# Substitutions in a minibinder against a peptidase A2 domain-containing protein

Target, a peptidase A2 domain-containing protein from the Rhizobium/Agrobacterium group (possibly a single domain of it): MTDIVLPIRWIDHARKENADHFWGHPCVKASVGAVGKNPTLDPFSDINALVDSGCQMCMIDPAIPEHLGIKPHRFSVSRGNTGTIEGQRVFDIAIFFSEIGKVFSVEMMETPIHDGDPFSVILGRSFLLSWDIHLLAHPSVSKLVLPQGRAYDSQRNSI

Starting minibinder, 88 residues: SEARRRAEEVAEEVIREVARAVEVSPRQRRALRAFLLAIILFAQAAAESGDSSGRYRYQLSEDITLDIEVQVDRRGNITVDVTINERN

This is the structural model for those sequences.
Amino acid sequence: MTDIVLPIRWIDHARKENADHFWGHPCVKASVGAVGKNPTLDPFSDINALVDSGCQMCMIDPAIPEHLGIKPHRFSVSRGNTGTIEGQRVFDIAIFFSEIGKVFSVEMMETPIHDGDPFSVILGRSFLLSWDIHLLAHPSVSKLVLPQGRAYDSQRNSI
Amino acid sequence: SEARRRAEEVAEEVIREVARAVEVSPRQRRALRAFLLAIILFAQAAAESGDSSGRYRYQLSEDITLDIEVQVDRRGNITVDVTINERN
């Protein structure tokens, strides 16, 4: 059993890999679908997933679960004294990384993502904490590394 | 009353979100609304002496249960978290 290495690509607003990391977003190539479905036989949406250690939770553009018919796993409704009601839906998403042939179940909070952004999913610390994150200067290759023997902790990712 | 009106608004929004995720009959909607109103009003009353929270398991149908957490703080802010559990 060897380390699992997932390449990070720096993708600019034209959805091209960009050697100038200032203009690029550190993304991993993935597809997303309903938990329990087969990513090669069932409908999955190809996306770029942003690697964002500044974000606590993973997030997904709600257009994706809507298109795929994925229903929310849980939600929160809040009302402050000023009368504003806010809702937040959370989906249980299968994310498939074809480059390593692995699928993971990840809770993702809905968040609208700008159409011009080259990503539709944000991977936050709830997913990333199992991985060593290598954001490396050009020409070194940035990557996520799951070291041999480290377990993916799905309980940490369920918030 | 104002507290009741707030509780009714939250209960209705929770029901709308449940109905988006699973099928809810008119009878189930009325029962769930009554349950939600009761637990939110209870939490509001308990919050008069400090922040309040309660956890509940509600059987919506034979195959669907809801895990519901209600929180009301001293200022009267209401949060309801719902997890939908479906049985195959």

The site comprised target residues K71 to N81, mostly strand with loop residues at either end, together with the strand residues I85, G87, Q88 and R89. Strand 3 of the starting binder ran along it, with I78, V80, V82 and I84 making backbone hydrogen bonds to target R79, V77, F75 and H73, respectively. Binder helix 1 lay across the target's side chains, covering hydrophobic F75, V77 and I85 and approaching positively charged R79 and R89.

Every structure and every effect on binding described here was computed, and none was measured. Each candidate was made from and compared with the parent, the best design up to that point.

## Candidate 1: E17→M

E17→M was expected to make no real difference. In helix 1, the glutamate had rested against target F75 alone, whereas methionine also reached target G87, Q88 and R89. A flexible, nonpolar side chain seemed a reasonable match for the aromatic ring, but the wider contact brought no net gain, and the hydrogen bond from binder T79 to target S78 disappeared. The starting design remained the parent.

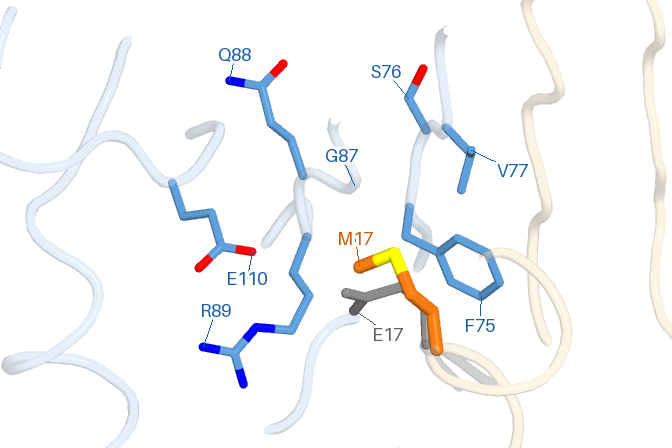
E17→M near target F75, G87, Q88 and R89, with the old side chain in gray, the new one in orange and target residues in blue. Throughout, dashed lines are the polar contacts of just the one model drawn; the text counts only contacts that most of the models share.

## Candidate 2: V10→F + I78→F

The pair V10→F + I78→F was inferior by the score. Valine 10 in helix 1 had leaned on target R79, and phenylalanine spread over target V77, S78, R79 and I85. On strand 3, F78 kept the backbone hydrogen bonding to target R79. The added contacts did not explain the decline. Two aromatic rings may have been hard to accommodate, but neither was tested alone, and both were dropped.

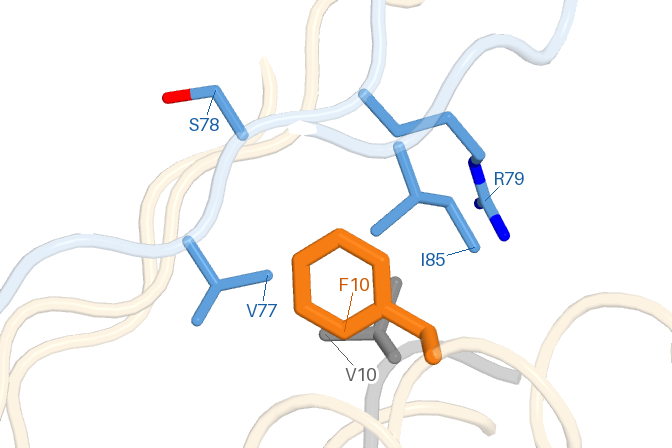
V10→F beside target V77, S78, R79 and I85.

## Candidate 3: E13→K + I84→A

Together, E13→K + I84→A were expected to hurt. Binder E13 had lain across target V77 and I85, and I84 had paired with the backbone of target H73. This candidate could not be placed reliably on the target, so its contacts were unknown. Lysine brought positive charge to an arginine-bearing site, while alanine removed hydrophobic bulk and is a poorer strand former than isoleucine. Either could have been responsible, and the parent was retained.

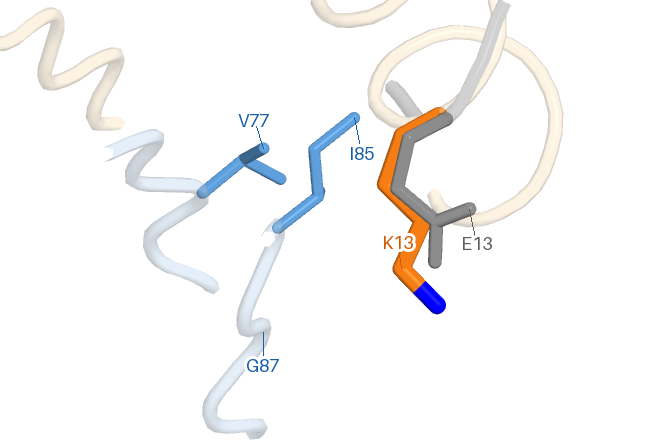
E13→K with target V77, I85 and G87.

## Candidate 4: E17→M + V18→T

With E17→M + V18→T, the design was superior by the score. Methionine again extended beyond target F75, here to G87 and Q88, and the bond from binder T79 to target S78 was again lost. Next door in helix 1, valine had rested on target F75, which the similarly sized but more polar threonine only grazed.

Because E17→M alone had been neutral, the gain appeared to depend on V18→T, at least with methionine present. The contacts did not reveal why. Both substitutions passed into the new parent.

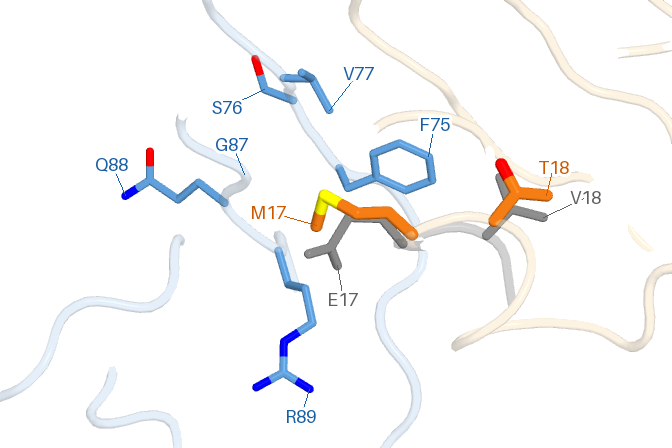
E17→M + V18→T around target F75, G87, Q88 and R89.

## Candidate 5: V10→E + M17→Q

V10→E + M17→Q gave a design inferior by the score. Glutamate 10 made no salt bridge with target R79, the valine's former partner, and instead lay against hydrophobic target V77. Glutamine 17 kept target F75 but gave up G87 and Q88. Elsewhere, binder R6 shifted from target R79 to N81, forming a hydrogen bond there, and T18 settled against target F75.

Placing a carboxylate against valine was a plausible cost, especially as the earlier exchange between a polar residue and methionine at position 17 had been neutral. The two effects were not separated, and neither substitution was kept.

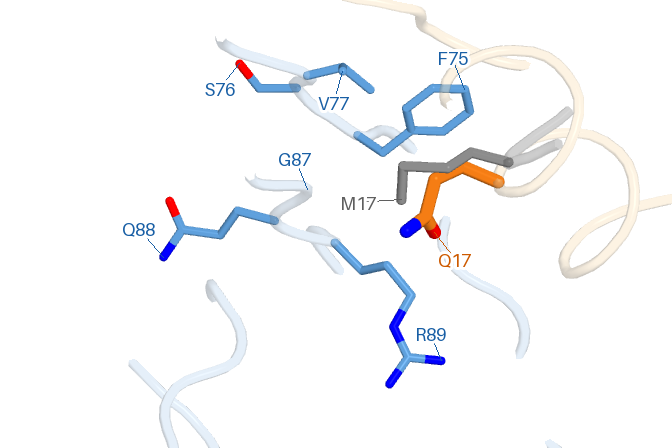
M17→Q near target F75, G87, Q88 and R89.

## Candidate 6: R75→Q + T83→D

The combination R75→Q + T83→D was expected to help. In the loop before strand 3, glutamine preserved the backbone-mediated hydrogen bond to target N81 while removing a positive charge. On strand 3, threonine had only brushed target H73 and R74, whereas aspartate sat against R74, bringing a negative charge to the arginine. Both changes plausibly suited this basic surface, although the credit could not be divided between them. This candidate became the parent.

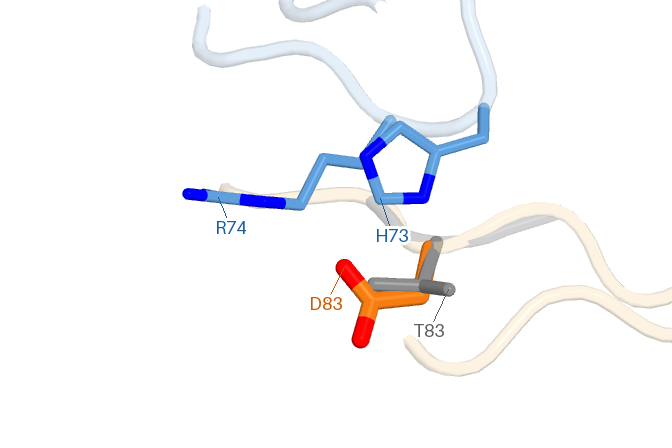
T83→D next to target H73 and R74.

## Candidate 7: R20→E

On its own, R20→E was superior by the score. This helix 1 arginine had made only glancing contact with target K71 in the parent, and in the starting design it had stood near the positive charge of target R89. Glutamate formed a salt bridge with R89. As nothing else was substituted, the gain belonged to this position, most likely because attraction replaced an unfavorable charge. E20 was carried forward.

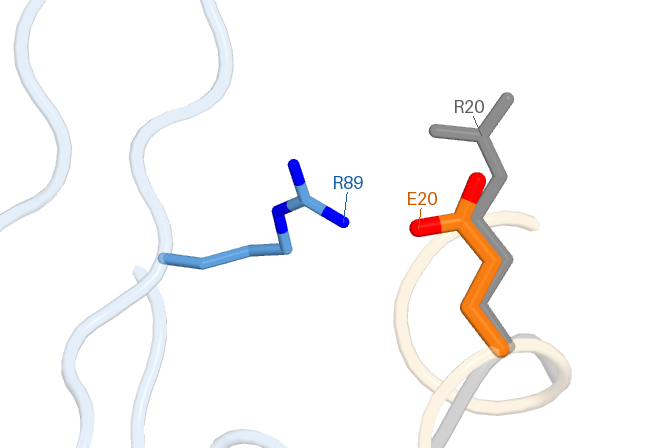
R20→E and target R89.

## Candidate 8: V10→W + M17→H

V10→W + M17→H was expected to hurt severely. Tryptophan touched target V77 and I85 in addition to R79, while histidine retained target F75, G87 and R89 but lost Q88. Around position 10, several interactions gave way: binder R6 no longer rested on target R79, E9 lost its salt bridge to that arginine, and N77 lost its hydrogen bond to the backbone of target N81.

This pattern suggested that the large indole disturbed the arrangement around target R79, although histidine may also have contributed. The parent was unchanged.

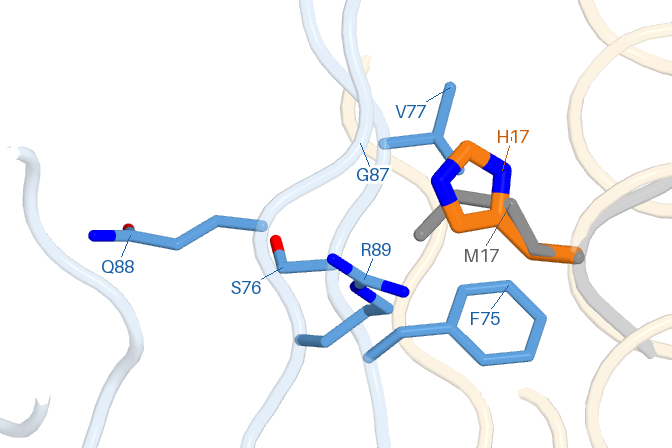
M17→H among target F75, G87, Q88 and R89.

## Candidate 9: R27→E + Q75→N

By the score, R27→E + Q75→N was level with the parent. Position 27 in helix 2 had no lasting contact with the target in either form. The shorter asparagine in the loop kept only a faint contact with target N81, in place of the hydrogen bond. Unlike R20→E, this charge reversal found no partner on the target. The pair was not adopted.

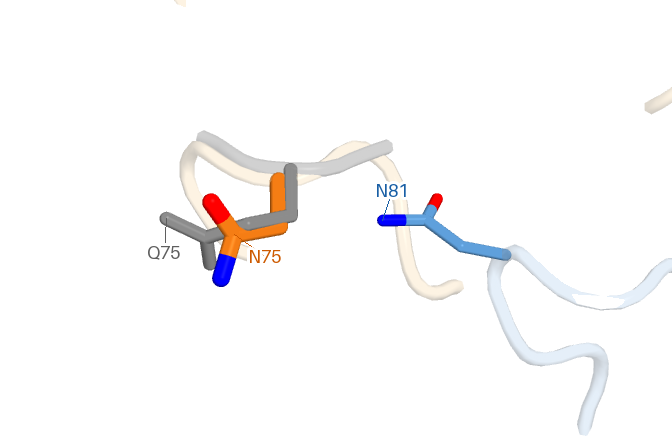
Q75→N beside target N81.

## Candidate 10: V82→W

The single substitution V82→W was far inferior by the score. Tryptophan kept the strand 3 backbone pairing and side-chain contact with target F75, and added target S76 and V77. Helix 1, however, lost the contacts of V14 with target F75, M17 with target R89 and A21 with target P72, with A21 meeting F75 instead.

The ring probably intruded where helix and strand closed together around target F75, so that its own contacts came at the expense of its neighbors'. Valine was retained.

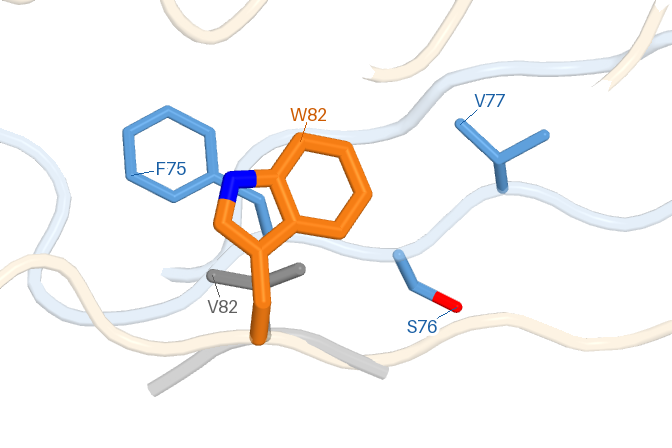
V82→W against target F75, S76 and V77.

## Candidate 11: N77→L + V82→Y

N77→L + V82→Y was expected to hurt. The strand 3 asparagine had lain against target G80 and hydrogen bonded to the backbone of target N81. Leucine, lacking a polar side chain, merely skimmed target S78, R79 and G80. Binder R6 moved toward target N81 and away from the charge of R79.

Tyrosine kept valine's contacts with target F75, but binder V14 again lost F75 and A21 again lost target P72. The resemblance to V82→W suggested crowding by an aromatic ring, though the missing asparagine bond could also have mattered. Both substitutions were discarded.

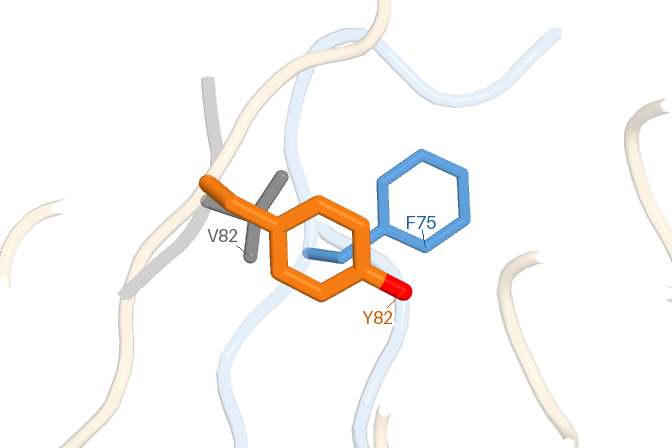
V82→Y with target F75.

## Candidate 12: Q75→N

Tested alone, Q75→N was expected neither to help nor to hurt. The loop's hydrogen bond to target N81 again faded to a marginal contact, which implied that this bond contributed little. Glutamine stayed in the parent.

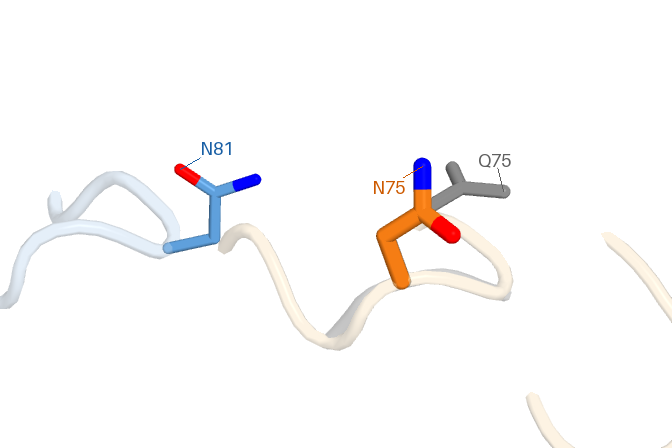
Q75→N and target N81.

## Candidate 13: A43→E

A43→E left the score essentially unchanged. Neither alanine nor glutamate at this helix 2 position engaged the target consistently. Extra negative charge appeared to offer little without a basic residue within reach, and the substitution was not kept.

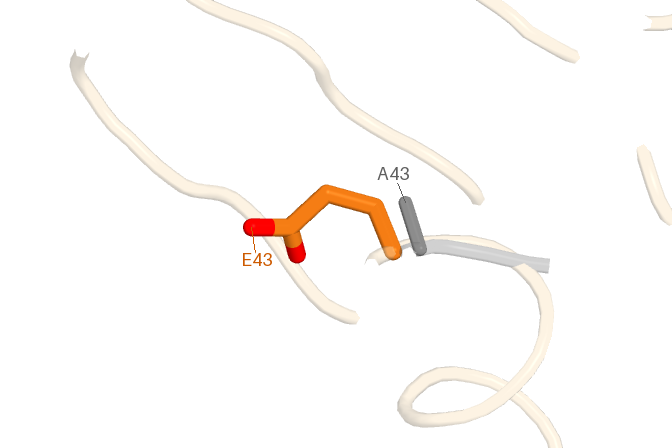
A43→E, with no target residue near enough to be drawn.

## Candidate 14: R6→E + Q75→N

No appreciable effect was expected from R6→E + Q75→N. In helix 1, R6 had rested on target R79 despite their shared positive charge. Glutamate maintained that contact and added a salt bridge, while N75 in the loop had no persistent contact with the target. The better charge match gave no net benefit, and the parent stood.

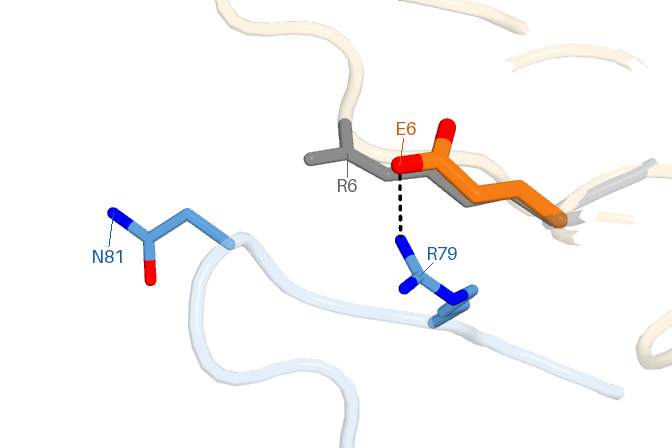
R6→E near target R79 and N81.

## Candidate 15: Y58→H + D73→T

Y58→H + D73→T was neither superior nor inferior by the score. These binder positions, on strands 1 and 2, made no sustained contact with the target before or after substitution, which probably explained the tolerance. Neither change was carried forward.

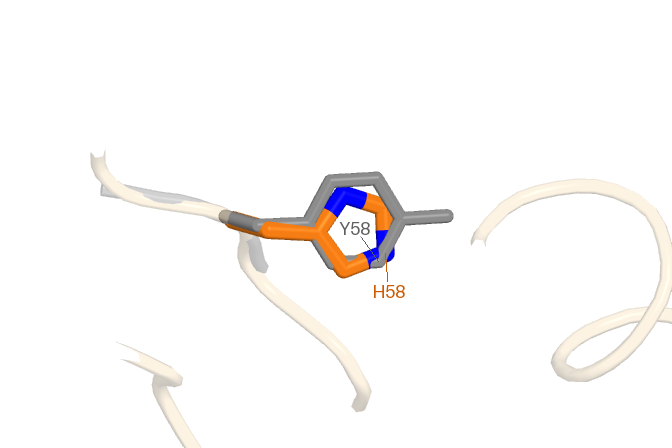
Y58→H, shown without target residues because none lay close enough.

## Candidate 16: R6→E

R6→E by itself scored on a par with the parent. The salt bridge to target R79 formed again, so Q75→N had evidently not been hiding a benefit. Binder E9 already paired with that arginine, and a second acidic partner may have had little to add. R6 was retained.

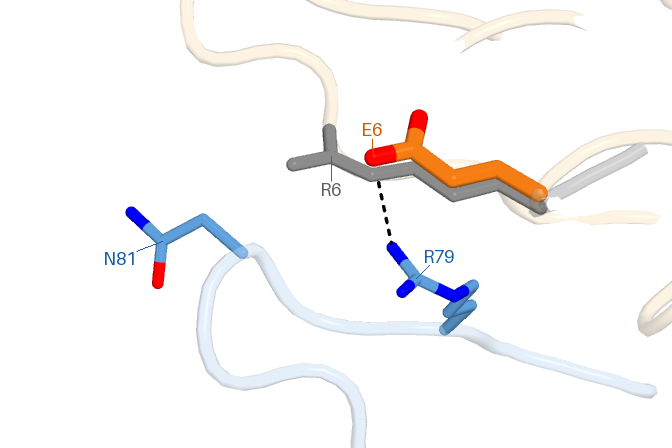
R6→E with target R79 and N81.

## Candidate 17: E9→P + V14→R

E9→P + V14→R was expected to hurt greatly. Binder E9 had bridged to target R79 and touched I85, and V14 had covered target F75 and V77. No trustworthy placement was obtained for this candidate. Proline removed the acidic group and would tend to break helix 1, while arginine put a large charged side chain at a hydrophobic contact. Either could have disrupted the interface, and neither was kept.

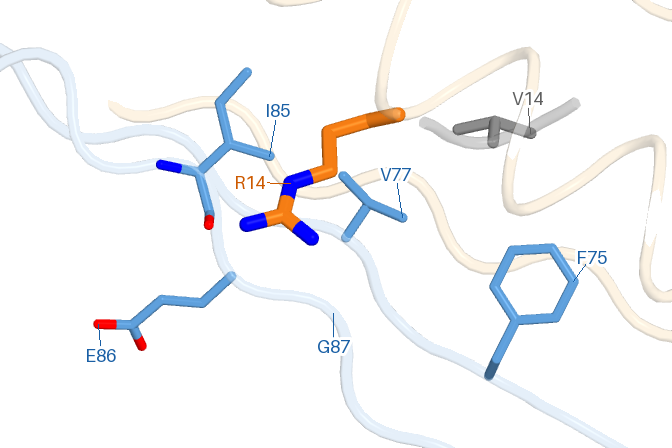
V14→R laid onto the parent's pose, with target F75, V77, I85, E86 and G87.

## The resulting design and what the target favored

The best design overall was candidate 7, which carried E17→M + V18→T + R20→E + R75→Q + T83→D. It was far superior to the starting design by the score, and its interface was predicted with confidence. In that model, binder T18 rested on target F75, and D83 formed a salt bridge with target R74.

Its sequence was: SEARRRAEEVAEEVIRMTAEAVEVSPRQRRALRAFLLAIILFAQAAAESGDSSGRYRYQLSEDITLDIEVQVDRQGNITVDVDINERN

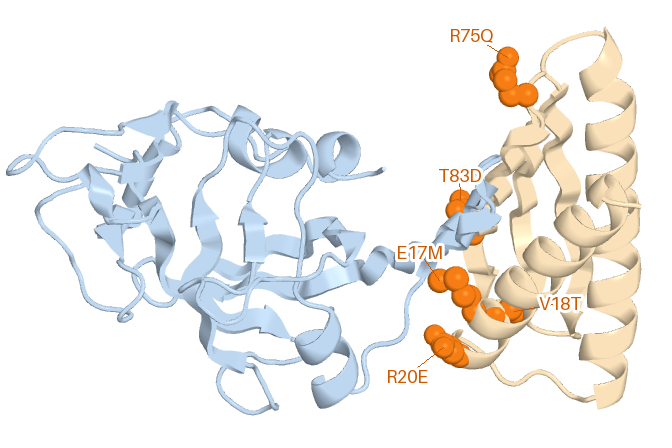
The whole final complex, with the target in pale blue, the binder in pale orange and side chains that differ from the start as orange spheres.

The predictions favored a binder that paired I78, V80, V82 and I84 with the backbone of the target strand and laid helix 1 over target F75, V77 and I85. The preferred design had compact valines at positions 10, 14 and 82, with the evidence clearest at 82, and methionine with threonine at 17 and 18. It also kept the polar side chains of N77 and D81, which hydrogen bonded to target N81 and S76.

Around this center, the predictions favored acidic residues facing particular arginines: binder E20 for target R89, the best-supported case, along with D83 for target R74 and E9 for target R79. A further acid at position 6 or away from the interface offered no expected gain. They argued against an aromatic ring at position 82 and, less directly because the substitutions came in pairs, against bulk or charge at 10, positive charge at 13 or 14, proline in helix 1, and loss of N77 or the I84 side chain.